Side-chain changes in an antibody Fv against a DUF4176 protein

The target was a DUF4176 domain-containing protein from Bacillota.

Target sequence: MSQDIHNTDSLLPVGSVVILKGLDQTIMIYGRMQRQLGKSILWDYVGCPYPQGFLSEDYNIFFNHNQVYQTLFKGYETETELELREKLVEKFKQ

Starting Fv, numbered sequentially along each chain: VH: QVQLQQWGAGLLKPSETLSLTCAVYGGSISRRLWSWIRQPPGKGLEWIGEILDRRYTQYNPSLKSRVTMSVDTSKNQFSLKVSSVTAADTAVYFCARPPPGRRSLDVWGKGTTVTVSS VL: QSVLTQPPSASGTPGQRVSISCSGSSSTIENGDVWWYQQLPGTAPKLLIFNDNKRPSGVPDRFSGSKSGTSASLAISGLRSEDEADYYCAASPLDTGVIVFGTGTKVTVL

Modelled complex:
Amino acid sequence: MSQDIHNTDSLLPVGSVVILKGLDQTIMIYGRMQRQLGKSILWDYVGCPYPQGFLSEDYNIFFNHNQVYQTLFKGYETETELELREKLVEKFKQ
Amino acid sequence: QVQLQQWGAGLLKPSETLSLTCAVYGGSISRRLWSWIRQPPGKGLEWIGEILDRRYTQYNPSLKSRVTMSVDTSKNQFSLKVSSVTAADTAVYFCARPPPGRRSLDVWGKGTTVTVSS
Amino acid sequence: QSVLTQPPSASGTPGQRVSISCSGSSSTIENGDVWWYQQLPGTAPKLLIFNDNKRPSGVPDRFSGSKSGTSASLAISGLRSEDEADYYCAASPLDTGVIVFGTGTKVTVL
Repeated sequence: MSQDIHNTDSLLPVGSVVILKGLDQTIMIYGRMQRQLGKSILWDYVGCPYPQGFLSEDYNIFFNHNQVYQTLFKGYETETELELREKLVEKFKQ
Repeated sequence: QVQLQQWGAGLLKPSETLSLTCAVYGGSISRRLWSWIRQPPGKGLEWIGEILDRRYTQYNPSLKSRVTMSVDTSKNQFSLKVSSVTAADTAVYFCARPPPGRRSLDVWGKGTTVTVSS
Repeated sequence: QSVLTQPPSASGTPGQRVSISCSGSSSTIENGDVWWYQQLPGTAPKLLIFNDNKRPSGVPDRFSGSKSGTSASLAISGLRSEDEADYYCAASPLDTGVIVFGTGTKVTVL
């Protein structure tokens, strides 16, 4: 059963692999709290196709946590990753 | 080049179950997103839902309680069932799919007219 | 409930430019991807525009898409009699992930 996060405060770590609603391409998260040219919102994530990795900007997917249908693999978590995660949330929390 | 061929019963009575099938030619049904859309007479398009293998389904919230989609990999087909039909379910039903990695529906079936008697 | 509103009709003479608006919201048009479909009488819809302004292979460059804020537009330049059809925008609200089609615009070539 996929986890549904009711609040918006917990980000997945980079390296996480997910299935998104409405997309047949598996996505690996490689950036968090990103703005996209031509859009007005701050996205929770940017990802690239899995297992292909970064191919070009045309294949990047920007998305929010509520668009994640299932997390297939949770990325590597260390104290430094958790510290970064907290800093990202604090810096862009409005 | 992928082509879609669809069929099913075209005339139903109220309370029956609508059952439609879409066969996929020129490509595998596995690992791909497949969709159903309907269009009542003289009206616009309404998305019904989408399915990816056995892992992911999403339905239009207005229909979710009555809709089931499934995939049959051995026949390279996917199906739509709509239970408890009424006259409001009278429409042309289309199967469709997007290209890999996108949601824009680029390949469509020719449509199946379904009439629910009043 | 997300709604994409289009004018019910538009018309022009051969050679003219016709534009069709599609009004939505920040979660559908402004921050999402907009698609446009052409539906000739008695046929299935055909994809004309994806990712706001990109054309699939085989779609003539006289079809173009654009958007500003919460509104998108399909333009048909050099209008031809074969362009007489219904046109639908479409988008997916960011929170639900469903697909919403616009109310549809019938284009008549005079």

Nothing here was measured; every structure and outcome is a computed prediction.

For light-chain N31->R, binding was expected to be far weaker than that of the starting design, the incumbent. In CDR-L1, the asparagine had hydrogen-bonded to the backbone and side chain of target S40 and rested against target I41. With arginine, the complex could not be modelled reliably, so its new contacts were unknown. A long, charged side chain may have been unable to reproduce the small amide's geometry.

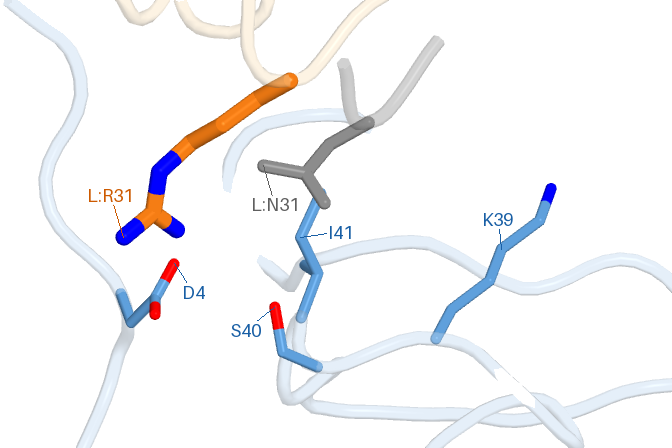
Light-chain N31->R, with the old side chain in gray, the new one in orange, and target D4, K39, S40 and I41 in blue. Each close-up shows one of several predicted models, with close polar atoms joined by dashes; some don't hold up in repeat predictions, and the text doesn't count them.

Heavy-chain G101->M improved predicted engagement of the target, and this design became the incumbent. The glycine, in CDR-H3, had offered only a backbone hydrogen bond to target D24, whereas methionine lay against target Q25 and I61. Elsewhere, heavy-chain L33 gained contact with target D24, light-chain L94 reached target Q67, and light-chain D95 formed a backbone hydrogen bond to target K21. The flexible, nonpolar side chain probably helped by covering surface that glycine had left bare.

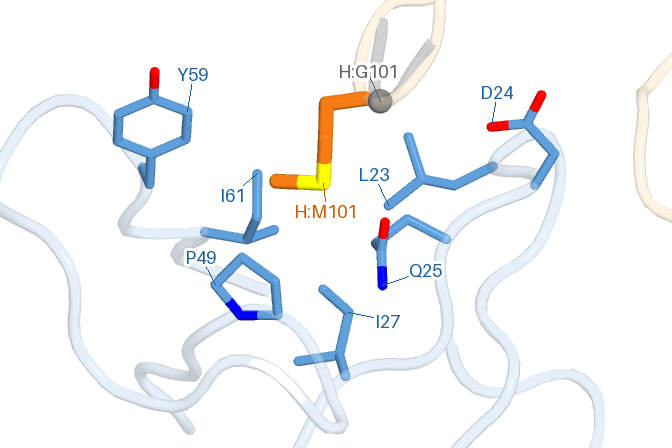
Heavy-chain G101->M, with target residues including D24, Q25, P49 and I61.

The computed affinity of heavy-chain M101->T came out behind the incumbent's. Threonine still met target Q25 but not I61, suggesting that it was too short. New backbone hydrogen bonds from heavy-chain L33 and P100 to target D24 and Q25, respectively, did not make up the difference. The light-chain contacts gained with methionine also disappeared, as did contact between heavy-chain L33 and target L23.

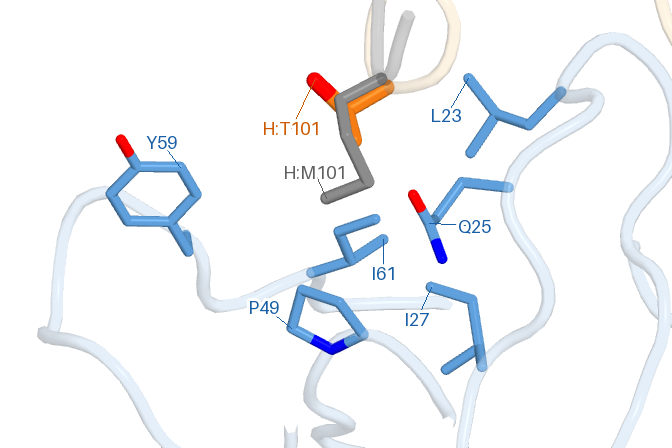
Heavy-chain M101->T, with target residues including Q25, P49 and I61.

Light-chain N31->E was predicted to bind far more weakly than the incumbent. No trustworthy arrangement emerged to show what became of the asparagine's contacts with target S40 and I41. Glutamate is longer and negatively charged, and its side chain cannot ordinarily donate a hydrogen bond. Since arginine had also fared badly, the sign of the charge alone was unlikely to be the cause.

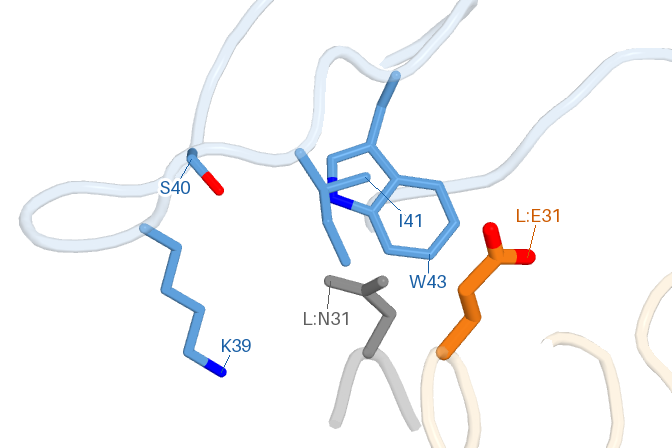
Light-chain N31->E, with target K39, S40, I41 and W43.

For heavy-chain T57->L, expected binding was on par with the incumbent's, and threonine stayed. Both residues at this CDR-H2 position only grazed target Y69. Extra hydrophobic surface generally helps when it is buried, and there was apparently little opportunity for that here.

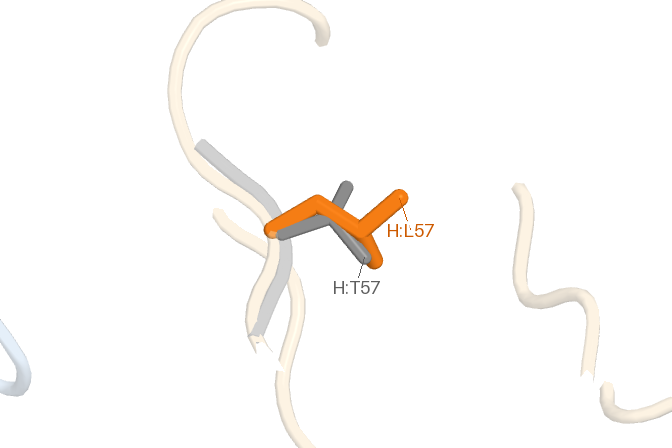
Heavy-chain T57->L, with no target residue near enough to be drawn.

Light-chain L94->F left predicted engagement essentially unchanged and was not kept. In CDR-L3, leucine had contacted target W43 and Q67; phenylalanine retained W43 but traded Q67 for I41. Heavy-chain L33 lost its contact with target D24, and light-chain D95 its bond to target K21. The larger ring seemed to redistribute contacts without a net benefit.

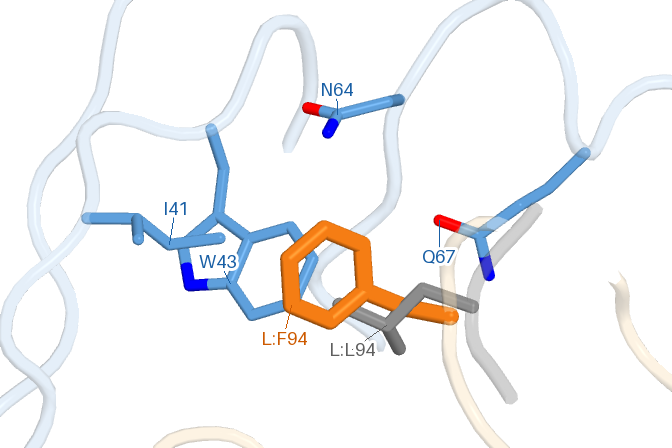
Light-chain L94->F, with target I41, W43, N64 and Q67.

The modelled affinity of heavy-chain R32->Y fell behind the incumbent's. This CDR-H1 arginine had formed a salt bridge with target D24, which tyrosine merely brushed. Heavy-chain Y56 also lost its close fit against target G22. A neutral ring cannot replace the attraction between opposite charges, the likeliest explanation for the loss.

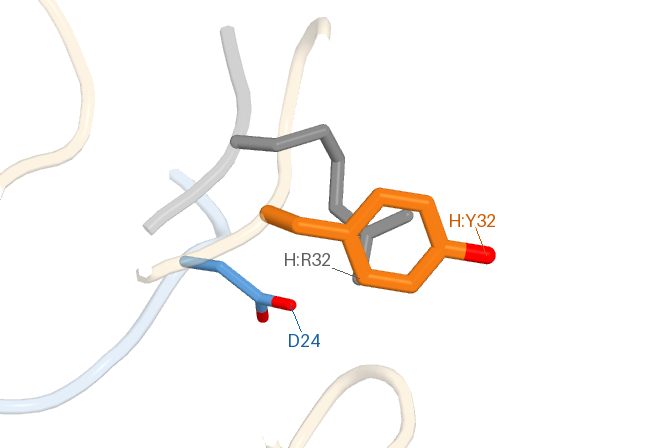
Heavy-chain R32->Y, with target D24.

Light-chain N31->S was predicted to bind more weakly than the incumbent. Serine lost the hydrogen bonds to target S40 and made only glancing contact with target I41 and W43. Its neighbours suffered too: light-chain E30 no longer bonded to target S40, nor light-chain G32 to target K39. A potentially repulsive approach between light-chain K67 and target K39 vanished, without rescuing the design. Asparagine thus appeared to hold this stretch of loop against the target, a job for which serine, though polar and neutral, was probably too short.

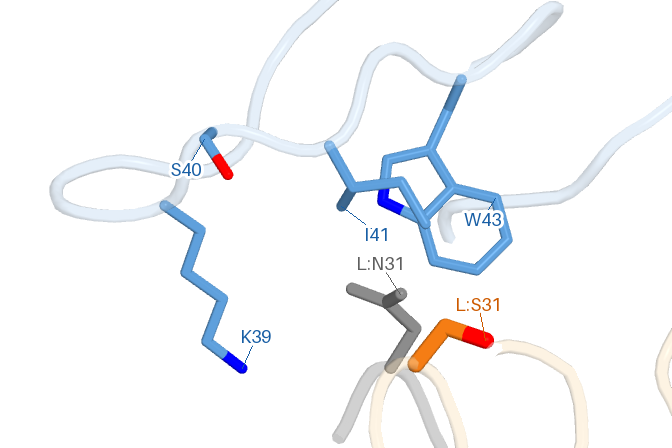
Light-chain N31->S, with target K39, S40, I41 and W43.

For heavy-chain R31->K, binding was expected to be about level with the incumbent's, so arginine remained. Either side chain at this CDR-H1 position hardly reached target D24. The change conserved the charge at a peripheral site, which plausibly explained its lack of effect.

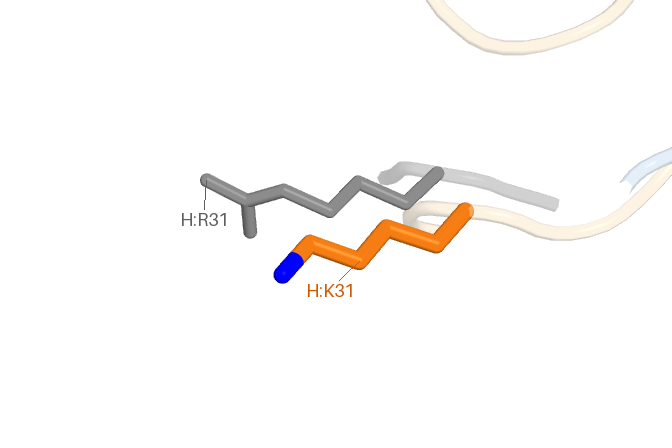
Heavy-chain R31->K, with no target residue near enough to be drawn.

Heavy-chain L33->I made no real difference to modelled engagement and was not carried forward. In CDR-H1, both isomers sat against target G22, L23 and D24. This target loop seemed indifferent to where a nonpolar side chain of that size branched.

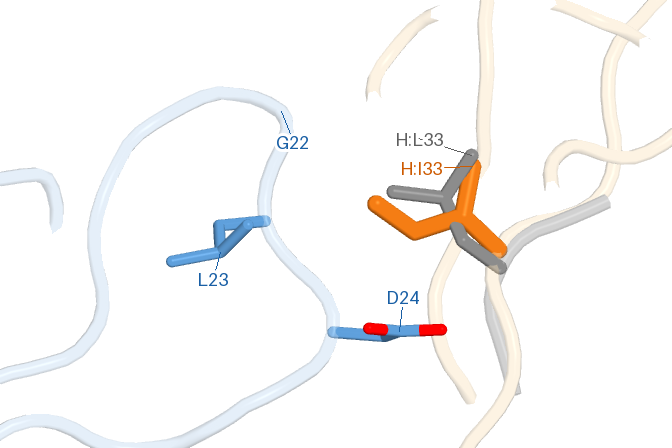
Heavy-chain L33->I, with target G22, L23 and D24.

The predicted affinity of light-chain N31->D came out far behind the incumbent's. Where asparagine had engaged target S40 and I41, aspartate yielded no dependable model of the complex. The comparison was instructive because aspartate has nearly the same shape, but replaces the amide's hydrogen-bond donor with a charged oxygen. Together with arginine, glutamate and serine, it suggested that the site needed both asparagine's reach and its neutral hydrogen-bonding group.

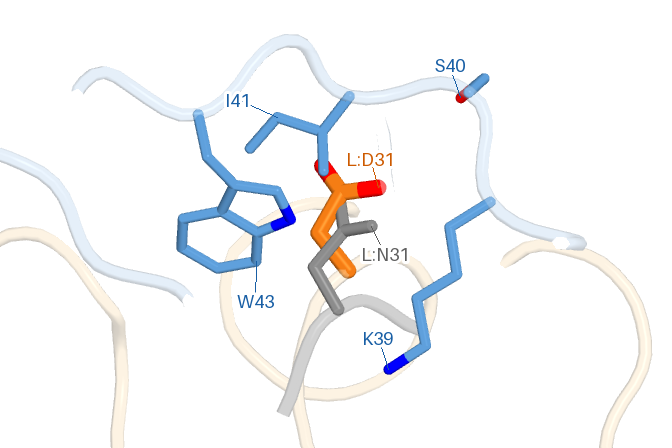
Light-chain N31->D, with target K39, S40, I41 and W43.

Light-chain G97->S was predicted to bind more tightly, and it joined heavy-chain M101 in a new incumbent. The CDR-L3 glycine had scarcely met target K21, whereas serine settled against it. Meanwhile, heavy-chain R103 lost a hydrogen bond to the backbone of target G22, light-chain L94 left target Q67, and light-chain D95 lost its bond to target K21. The closer fit at K21 may have outweighed these losses, or serine may have steadied the loop, being less flexible than glycine.

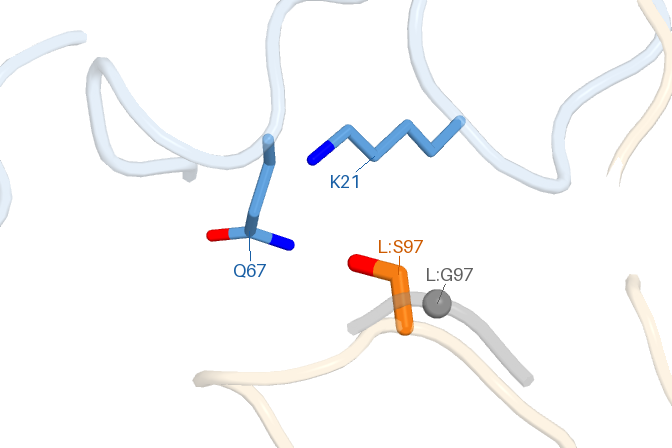
Light-chain G97->S, with target K21 and Q67.

For light-chain L94->I, expected binding roughly matched the incumbent's, and leucine stayed. Isoleucine preserved the contact with target W43. Heavy-chain R55 gained a backbone hydrogen bond to target Y69, while heavy-chain M101 lost the one it made to target D24 in the incumbent. As with phenylalanine, a hydrophobic partner for the tryptophan seemed sufficient, whatever its exact shape.

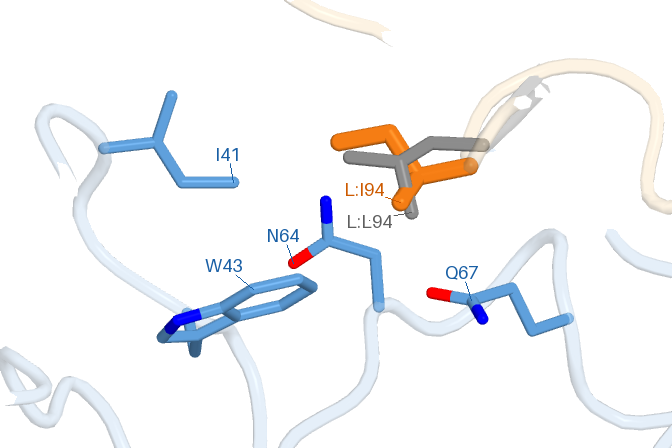
Light-chain L94->I, with target I41, W43, N64 and Q67.

Light-chain P93->D improved computed engagement and was added to the incumbent. Neither residue at this CDR-L3 position made lasting contact with the target, so direct contacts did not explain the gain. However, the adjacent light-chain L94 and D95 acquired backbone hydrogen bonds to target N66, while heavy-chain L33 lost contact with target L23. Proline restricts the backbone, and replacing it may have let the loop adjust. Whether aspartate itself mattered remained untested.

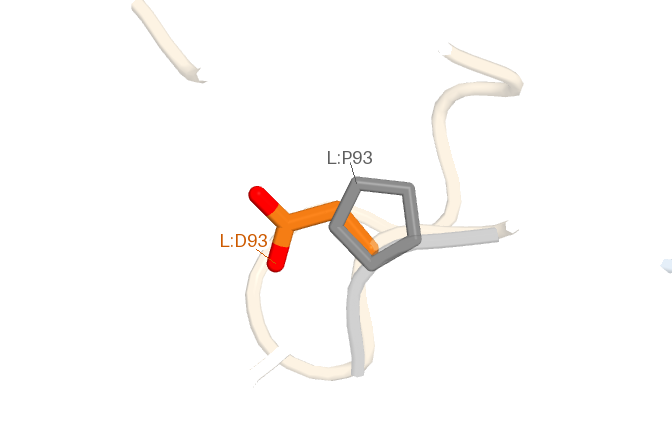
Light-chain P93->D, with no target residue near enough to be drawn.

The predicted affinity of heavy-chain M101->N trailed the incumbent's, so methionine was retained. Asparagine kept the backbone hydrogen bond to target D24 and the contact with target Q25, but lost target P49 and I61, which methionine by now covered. Like threonine, it was probably too short and polar for that hydrophobic patch.

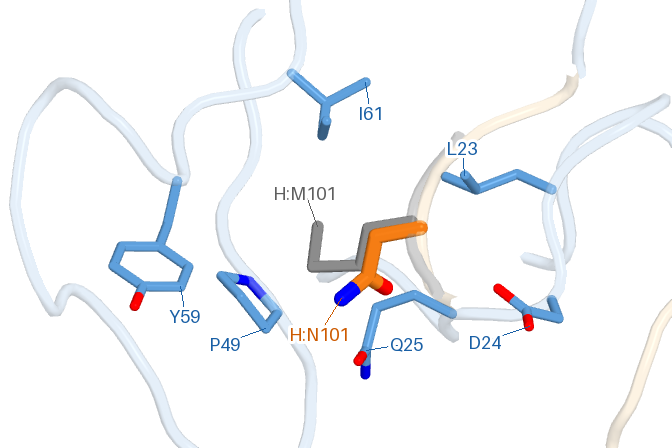
Heavy-chain M101->N, with target residues including D24, Q25, P49 and I61.

The best design overall carried heavy-chain G101->M + light-chain G97->S + light-chain P93->D. Its predicted binding was far better than the starting design's, with moderate confidence in the modelled interface.

Final sequence: VH: QVQLQQWGAGLLKPSETLSLTCAVYGGSISRRLWSWIRQPPGKGLEWIGEILDRRYTQYNPSLKSRVTMSVDTSKNQFSLKVSSVTAADTAVYFCARPPPMRRSLDVWGKGTTVTVSS VL: QSVLTQPPSASGTPGQRVSISCSGSSSTIENGDVWWYQQLPGTAPKLLIFNDNKRPSGVPDRFSGSKSGTSASLAISGLRSEDEADYYCAASDLDTSVIVFGTGTKVTVL

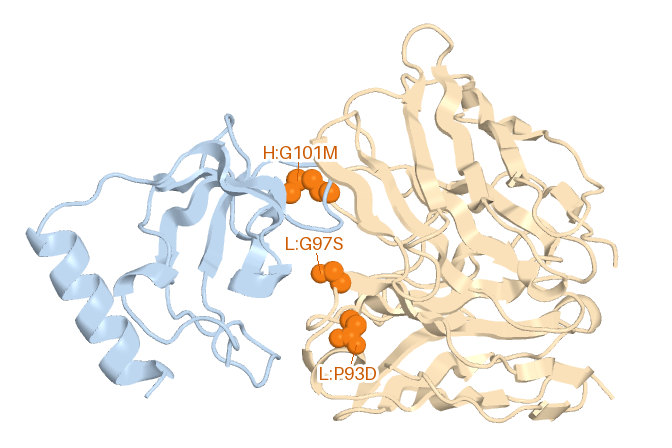
The whole final complex, with the target in pale blue, the binder in pale orange, and side chains that differ from the start as orange spheres.

Against this target, the predictions favored asparagine at light-chain 31 to hydrogen-bond with target S40, a positive arginine at heavy-chain 32 to pair with target D24, and a long, nonpolar methionine at heavy-chain 101 to span target Q25, P49 and I61. In the light-chain CDR-L3, they favored a small serine at 97 beside target K21, and aspartate over proline at 93. Heavy-chain 33 and light-chain 94 tolerated the hydrophobic alternatives tried, while changes at the peripheral heavy-chain 31 and 57 offered nothing. Heavy-chain L52, R55, Y56 and R103 also lined the interface but were never varied. The changes to avoid, on these predictions, were shorter polar residues at heavy-chain 101, loss of the salt bridge at heavy-chain 32, and above all a charged residue at light-chain 31.